The target was the hydrogenase maturation factor HypA from Desulfuromonadales.

Target sequence: MHELSLTQSLIEIAEEHARREGAETIVSLTLEIGALSGVIREAVEFAFEACSRGTLAEGATLDIIDVPALGHCTDCDQQCAMQSLVDTCPHCGAFAVEIMQGQEMTLTEMEID

Starting minibinder sequence: VDLEEEVRELAERYLRILQENGYVEEVEDPEVSITSSERDTGRGRERSATLTIRSEDFDFTFTRIVSDDDEEIVEMRFGDLQIELRIKRRRNQ

Modelled complex:
């Protein structure tokens, strides 16, 4: 499963950093998931519970922040909300919207003890 | 501190982790480059080092950024995965 391999890798990378900092435990991890990333929050949450057992991240809080999809229309130079990767500009109707955010899959913060 | 050596060590570990879990396939005959930079910000000095591994069908970039604010940032990109990790110690608040 895509989310399982991803989550396992994230936990192992987090452990490497925690050990280099001399930590005994990971208290929390913060993950940003874009609205148009294709990553399912619930699948990541499920994988995290399974993958964290026996690691420094066992019992850690996983904080997931949803990142809304925003685009920029190159024809009228305005920002707009996006519901898909292929959208028309709600201001001028052009097929000229470029995504600015909403495809994130980012591990941004770790708290250690 | 030799930030380039730290970046090489960390990037090699992280790449191995991604490969062992099946997220990234093994790379044949890669090109490897390391660059570093340093700049003054309004809040202090910022140093960074970037490792890039390229092959015909894959591009991996790993950046470590260190600033005077005690924040450590590790940026890693491969496909649609990005890691920009800030590490904080738990304290009484």
């Amino acid at each position: 499963m895509h989310e399982l391999s991803l989550t396992q890798s994230l936990i192992e990378i987090a452990e490497e950093h925690a050990r280099r900092e001399g930590a005994e435990t990971i208290v929390s991890l913060t993950l940003e998931i874009g609205a148009l990333s294709g990553v399912i929050r619930e699948a990541v949450e499920f994988a995290f519970e399974a993958c964290s057992r026996g690691t420094l991240a066992e019992g850690a809080t996983l904080d997931i922040i949803d990142v809304p999809a925003l685009g920029h229309c190159t024809d009228c130079d305005q920002q707009c909300a996006m519901q898909s990767l292929v959208d028309t500009c709600p201001h001028c109707g052009a097929f000229a919207v470029e995504i600015m955010q909403g495809q994130e899959m980012t591990l941004t913060e770790m708290e250690i003890d | 501190v030799d930030l380039e050596e730290e970046v090489r060590e960390l990037a090699e570990r992280y790449l191995r982790i991604l490969q062992e879990n099946g997220y990234v396939e093994e790379v044949e005959d890669p090109e490897v480059s390391i660059t570093s930079s340093e700049r003054d910000t309004g809040r202090g000095r910022e140093r960074s080092a970037t490792l890039t591994i390229r092959s015909e069908d894959f591009d991996f970039t790993f950046t470590r950024i260190v600033s005077d604010d005690d924040e450590e940032i590790v940026e890693m990109r491969f496909g649609d995965l990005q890691i920009e990790l800030r590490i904080k110690r738990r304290r009484n608040q």

All structures and binding changes were computed rather than measured, and reflect how a structure prediction model rated each variant's interface.

The first variant changed binder lysine 88 to arginine; predicted binding held steady against the starting design. On the binder's fifth strand, Arg88 made the same salt bridge with target Glu109 and the same backbone hydrogen bonds with target Met110 and Ile112 as lysine had. Either positive side chain appeared to suit this acidic site, and the mutation was not kept.

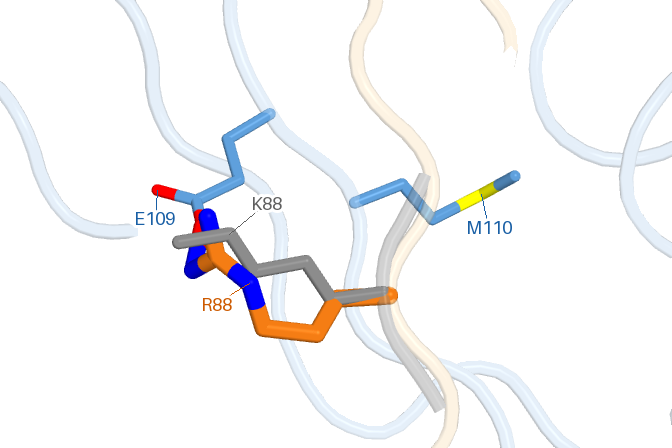
Binder lysine 88 to arginine, with the old side chain in gray, the new one in orange, and target Glu109 and Met110 in blue. These views use one predicted model apiece and draw its polar contacts as dashes; some don't hold up in repeat predictions, and the text doesn't count them.

Relative to the starting design, tyrosine 14 to methionine made the modelled interaction neither stronger nor weaker. This residue of the binder's first helix lost its hydrogen bond to target His17 but still lay against target Ile13, Glu16 and His17, suggesting that a long hydrophobic side chain could stand in for the ring. Tyrosine was retained.

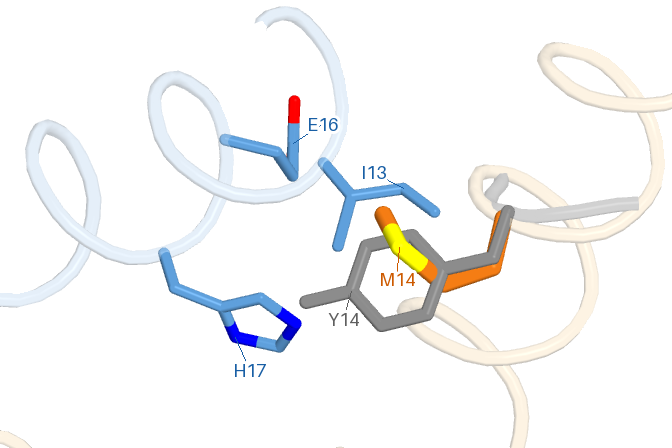
Binder tyrosine 14 to methionine, with target Ile13, Glu16 and His17.

Combining tyrosine 14 to serine, glutamate 72 to leucine and lysine 88 to arginine was predicted to preserve the starting design's affinity. Binder Ser14 reached only target Ile13. In a binder loop, Leu72 replaced a like charge near target Glu21 with a packing contact, while binder Arg88 added contact with target Glu111. Losses and gains may have cancelled, and the set was not adopted.

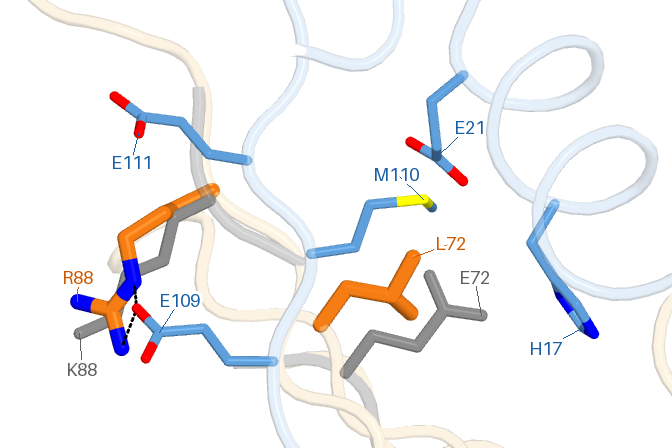
Binder lysine 88 to arginine and glutamate 72 to leucine, with target His17, Glu21, Glu109, Met110 and Glu111.

Binder aspartate 80 was changed to asparagine; binding rose, according to the model. The aspartate, in the loop before the fifth strand, had only grazed target Met105. Asn80 formed a backbone hydrogen bond with that residue, rested against target Gln103 and hydrogen-bonded to the Gln103 backbone. The neutral amide, which unlike a carboxylate can donate a hydrogen bond, probably helped extend the pairing between binder and target strands. This became the best design so far.

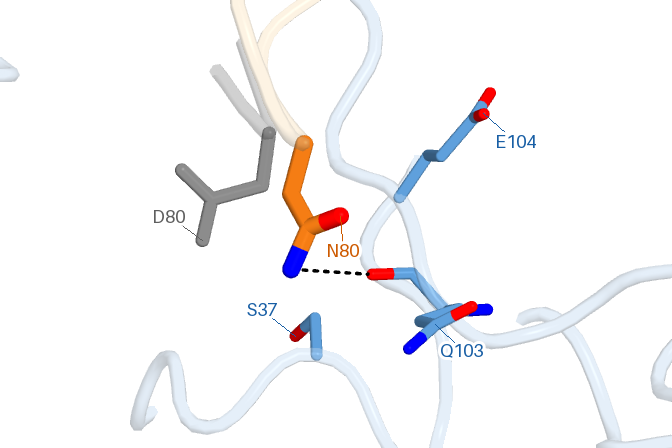
Binder aspartate 80 to asparagine, with target Ser37, Gln103 and Glu104.

Relative to that design, glutamine 82 to proline weakened the predicted interaction. In the binder's fifth strand, Gln82 had made backbone hydrogen bonds with target Met105 and Leu107 and contacted target Glu104 and Thr106. Proline made only glancing contact, and binder Asn80 lost its hold on the target too. Lacking a backbone amide hydrogen, proline probably unzipped this end of the strand pairing. It was discarded.

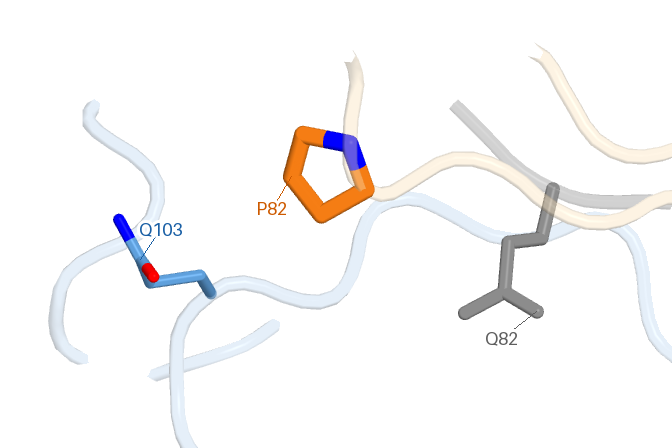
Binder glutamine 82 to proline, with target Gln103 and the old binder superimposed on the new pose.

Glutamate 84 to aspartate, compared with the best design so far, was predicted to enhance affinity. This fifth-strand residue kept its backbone hydrogen bond with target Leu107 but no longer touched target Thr106, which now hydrogen-bonded to binder Gln82. The shorter side chain may have made room for that bond, although the contacts gave no firm explanation. Asp84 was carried forward.

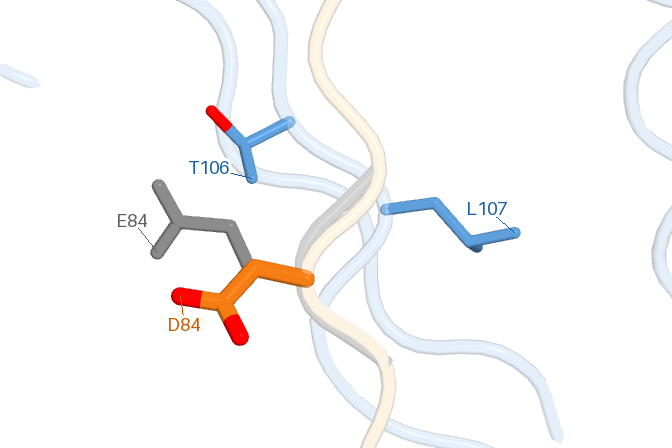
Binder glutamate 84 to aspartate, with target Thr106 and Leu107.

The next variant changed binder tyrosine 23 to tryptophan; modelled binding held steady. In the loop after the first helix, the larger ring stayed against target Leu6 and traded contact with target Met1 for a hydrogen bond to target Ser9. Binder Asn21 gained a backbone hydrogen bond to target Ser5, while binder Asn80 lost its bond to target Gln103. Tryptophan was not kept.

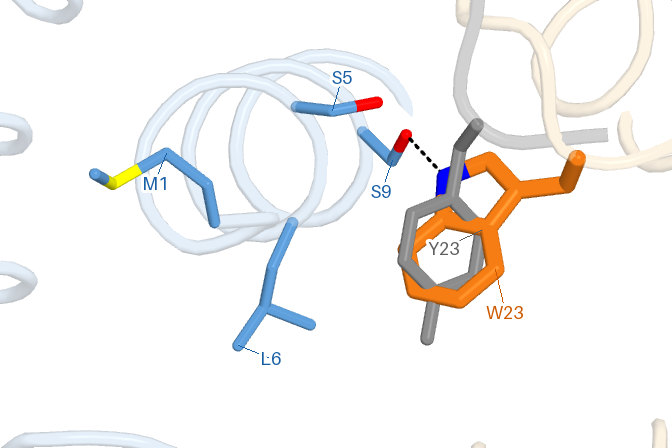
Binder tyrosine 23 to tryptophan, with target Met1, Ser5, Leu6 and Ser9.

Relative to the best design so far, arginine 13 to threonine, glutamate 20 to arginine and lysine 88 to arginine together strengthened the predicted interaction. On the binder's first helix, Thr13 still touched target Glu16 but gave up the salt bridge, while Arg20 formed one with target Glu12 where glutamate had made no stable contact. Binder Arg88 maintained the bridge to target Glu109. The charge reversal beside target Glu12 was a plausible contributor, but no variant isolated it. All three mutations were kept.

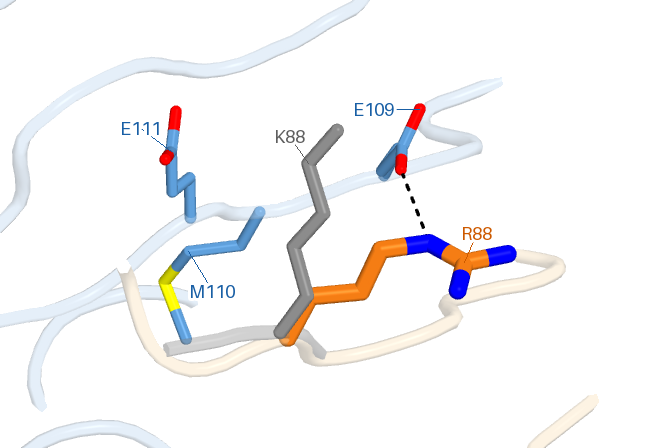
Binder lysine 88 to arginine, with target Glu109, Met110 and Glu111.

Aspartate 84 to glutamine, compared with this new design, was predicted to preserve affinity. Binder Gln84 kept the backbone bond with target Leu107 and restored contact with target Thr106. The earlier gain from aspartate was therefore unlikely to have come simply from withdrawing that contact. Aspartate stayed in place.

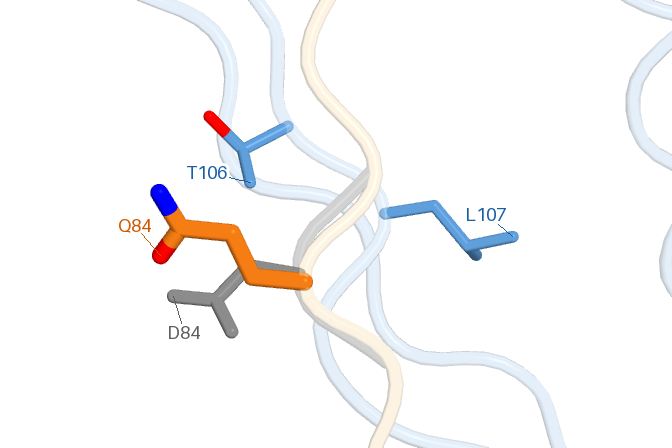
Binder aspartate 84 to glutamine, with target Thr106 and Leu107.

Binder leucine 10 was changed to phenylalanine; binding was about the same in the model. From the first helix, leucine had leaned on target Arg20, and the ring reached target His17 as well. The added contact brought no evident benefit, and leucine was retained.

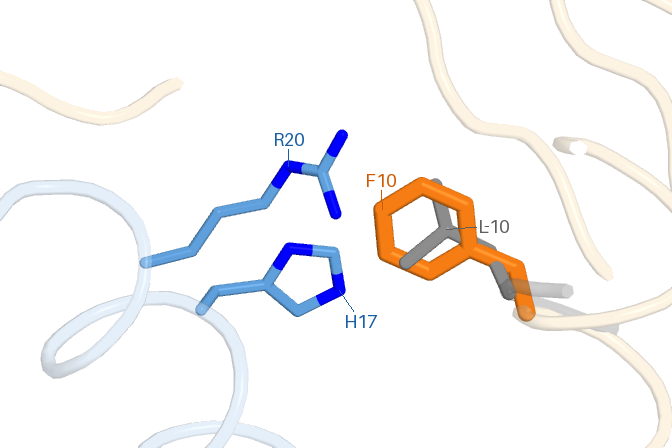
Binder leucine 10 to phenylalanine, with target His17 and Arg20.

Relative to the best design so far, leucine 85 to methionine made the predicted interaction far weaker. From the binder's fifth strand, Leu85 had touched both His17 on the target's helix and Leu107, Glu109 and Met110 on its strand. Methionine kept these neighbours and added target Thr108. However, binder Tyr14 and Leu81 lost their packing against target His17 and Leu6, respectively, and binder Asn80 lost its backbone bond with target Met105. The longer, unbranched side chain may have disturbed the wider fit, and it was rejected.

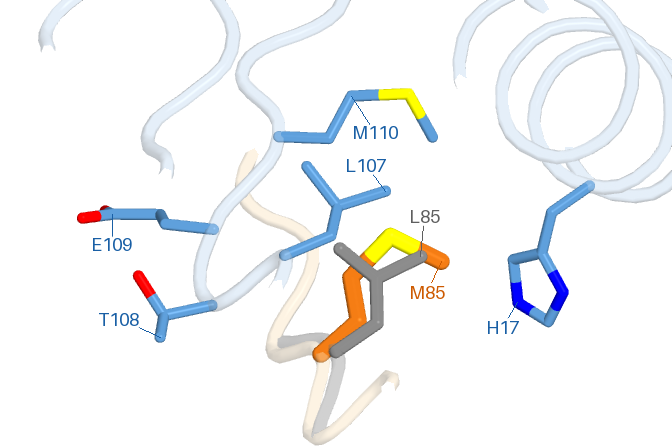
Binder leucine 85 to methionine, with target His17, Leu107, Thr108, Glu109 and Met110.

Tyrosine 23 to isoleucine, compared with the best design so far, was predicted to enhance affinity. At this binder loop position, tyrosine had been touching only target Leu6, whereas isoleucine nestled against target Ser5 and Leu6. A compact hydrophobic group apparently fitted the start of the target's helix better than either aromatic ring. Binder Asn21 also exchanged a hydrogen bond to target Glu12 for a backbone bond to target Ser5, though the latter had appeared with tryptophan without a net benefit. Ile23 was kept.

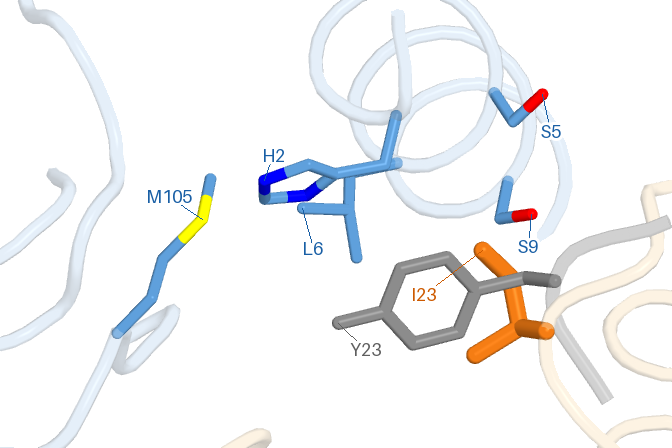
Binder tyrosine 23 to isoleucine, with target His2, Ser5, Leu6, Ser9 and Met105.

Another variant changed binder glutamate 72 to alanine; computed binding held steady. Alanine removed the negative charge near target Glu21 but scarcely reached that residue, and binder Asn21 lost its backbone bond to target Ser5. Relieving the repulsion seemed insufficient by itself, and the mutation was not adopted.

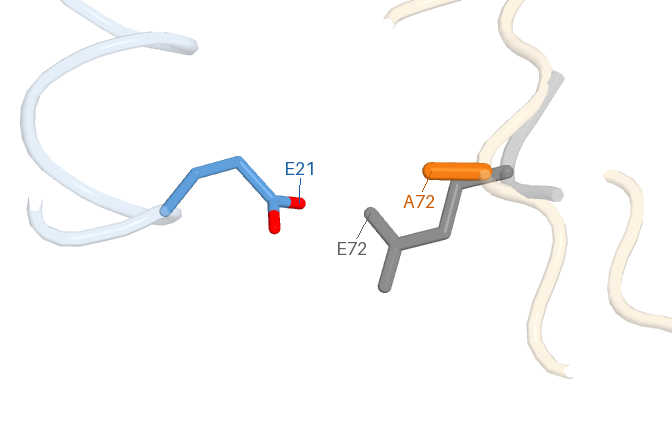
Binder glutamate 72 to alanine, with target Glu21.

Relative to the best design so far, tyrosine 14 to histidine, leucine 18 to phenylalanine and aspartate 84 to isoleucine together weakened the modelled interaction. Binder His14 kept tyrosine's contacts with target Ile13 and His17, including the hydrogen bond. On the same helix, Phe18 pressed against target Ser9 and Ile13, which leucine had only brushed, and binder Ile84 added contact with target Thr106. These contacts did not explain the decline, and no single mutation could be blamed. The set was discarded.

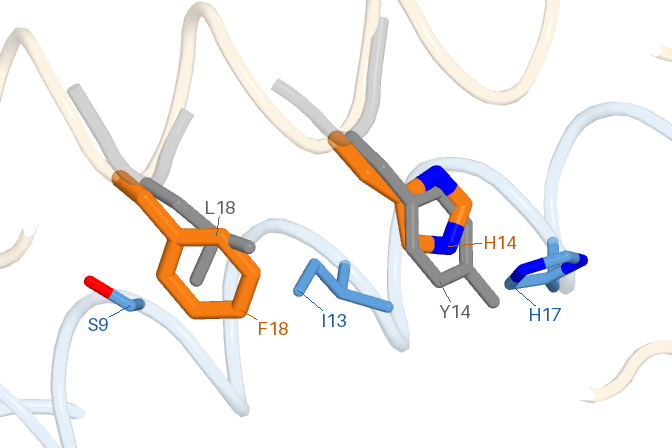
Binder tyrosine 14 to histidine and leucine 18 to phenylalanine, with target Ser9, Ile13 and His17.

Combining leucine 85 to aspartate, arginine 88 to leucine and arginine 90 to valine was predicted to reduce affinity greatly against the best design so far. Binder Asp85 made no lasting contact where leucine had spanned the target's helix and strand. Binder Leu88 still touched the target but lost the salt bridges to its Glu109 and Glu111 and the backbone bonds with its Met110 and Ile112. In the following binder loop, Val90 lost the backbone bond with target Ile112, and the binder as a whole shifted. A charge at a largely hydrophobic site and the loss of complementary charges could both have contributed. None of the mutations was kept.

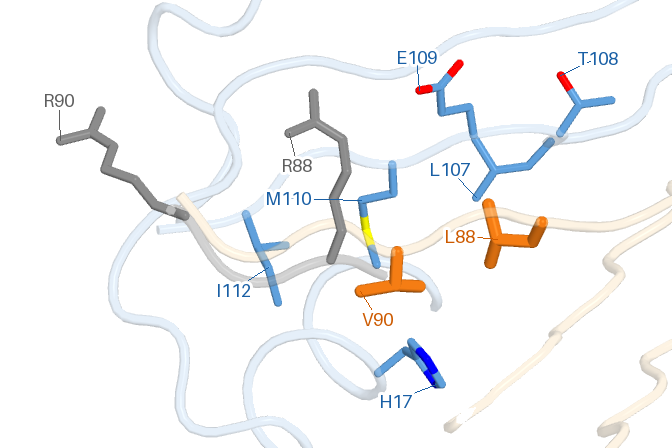
Binder arginine 88 to leucine and arginine 90 to valine, with target His17, Leu107 through Met110, and Ile112, and the old binder superimposed on the new pose.

Binder glutamate 72 to leucine was then tried alone; predicted binding rose. Leucine removed the like charge near target Glu21 and settled against target His17, while binder Glu9 gained a salt bridge with target Arg20. Because alanine had removed the same charge without benefit, the gain probably depended on these added contacts. This became the best design so far.

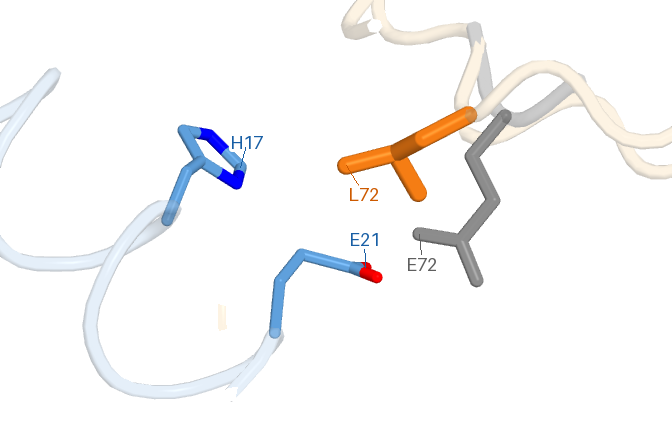
Binder glutamate 72 to leucine, with target His17 and Glu21.

Relative to that design, tyrosine 14 to serine made the predicted interaction far weaker. Serine still touched target Ile13 but lost the packing and hydrogen bond with target His17. Binder Leu85 and Ile87 also lost contact with that histidine, although binder Leu10 and Phe62 gained it. Since methionine had been tolerated, lost bulk seemed a likelier cause than the lost hydrogen bond. In the earlier combination containing serine, the accompanying mutations, perhaps Leu72, may have masked this cost. Tyrosine was retained.

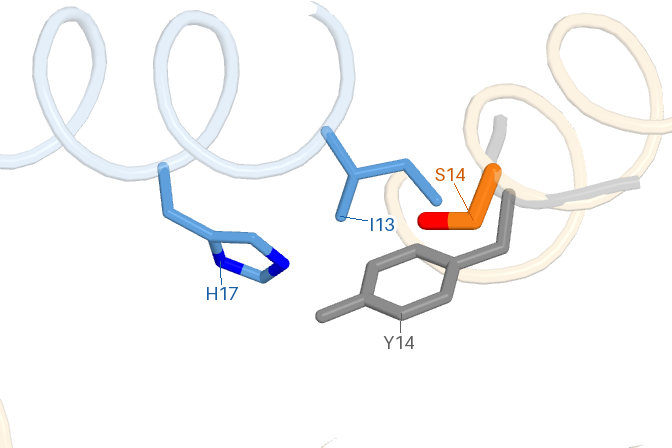
Binder tyrosine 14 to serine, with target Ile13 and His17.

Phenylalanine 60 to valine, compared with the best design so far, was predicted to reduce affinity. Neither side chain, on the binder's third strand, made consistent contact with the target, yet the salt bridge between binder Glu9 and target Arg20 disappeared. The effect was presumably indirect, perhaps through looser packing within the binder. The mutation was rejected.

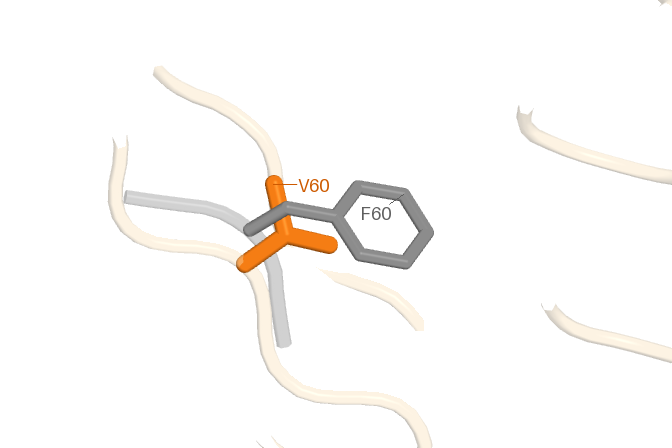
Binder phenylalanine 60 to valine, with no target residue near enough to be drawn.

The best design overall carried arginine 13 to threonine, glutamate 20 to arginine, tyrosine 23 to isoleucine, glutamate 72 to leucine, aspartate 80 to asparagine, glutamate 84 to aspartate and lysine 88 to arginine. Its predicted binding was far better than that of the starting design, and its interface was modelled with confidence.

Final sequence: VDLEEEVRELAETYLRILQRNGIVEEVEDPEVSITSSERDTGRGRERSATLTIRSEDFDFTFTRIVSDDDELIVEMRFGNLQIDLRIRRRRNQ

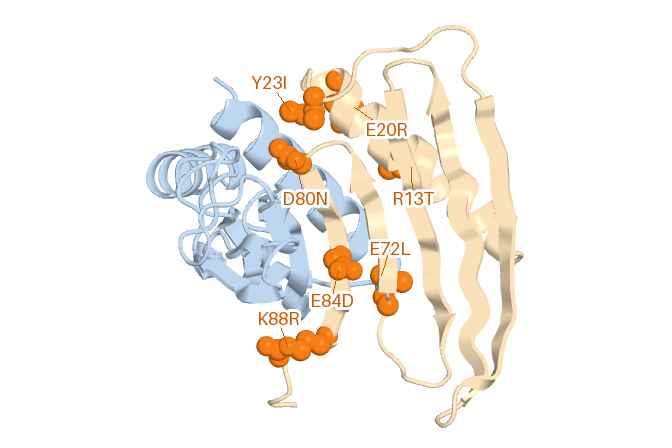
The final complex, with the target in pale blue, the binder in pale orange, and side chains that differ from the start as orange spheres.

Overall, the predictions favored a binder that paired a strand with the target's Met105 to Ile112 segment while covering the neighbouring target helix. Binder positions 80, 82, 84, 86, 88 and 90 supplied the backbone hydrogen bonds. Asparagine was preferred to aspartate at 80, and aspartate to glutamate at 84, where glutamine did about as well as aspartate. Lysine or arginine at 88 complemented target Glu109, and binder Arg90 paired with target Asp113. Between these positions, binder Leu81, Ile83, Leu85 and Ile87 formed a hydrophobic face, with leucine strongly preferred to methionine at 85.

Against the target's helix, the predictions favored a large side chain such as tyrosine or methionine at binder position 14 and leucine at 72, both touching target His17, and isoleucine at 23 beside target Ser5 and Leu6. Arginine at binder position 20 complemented target Glu12, although its support came only from a combined variant. The changes the predictions argued against were proline at 82 in the paired strand, a small residue at 14, shrinking the binder's Phe60, and placing aspartate at 85 while removing the positive charges at 88 and 90.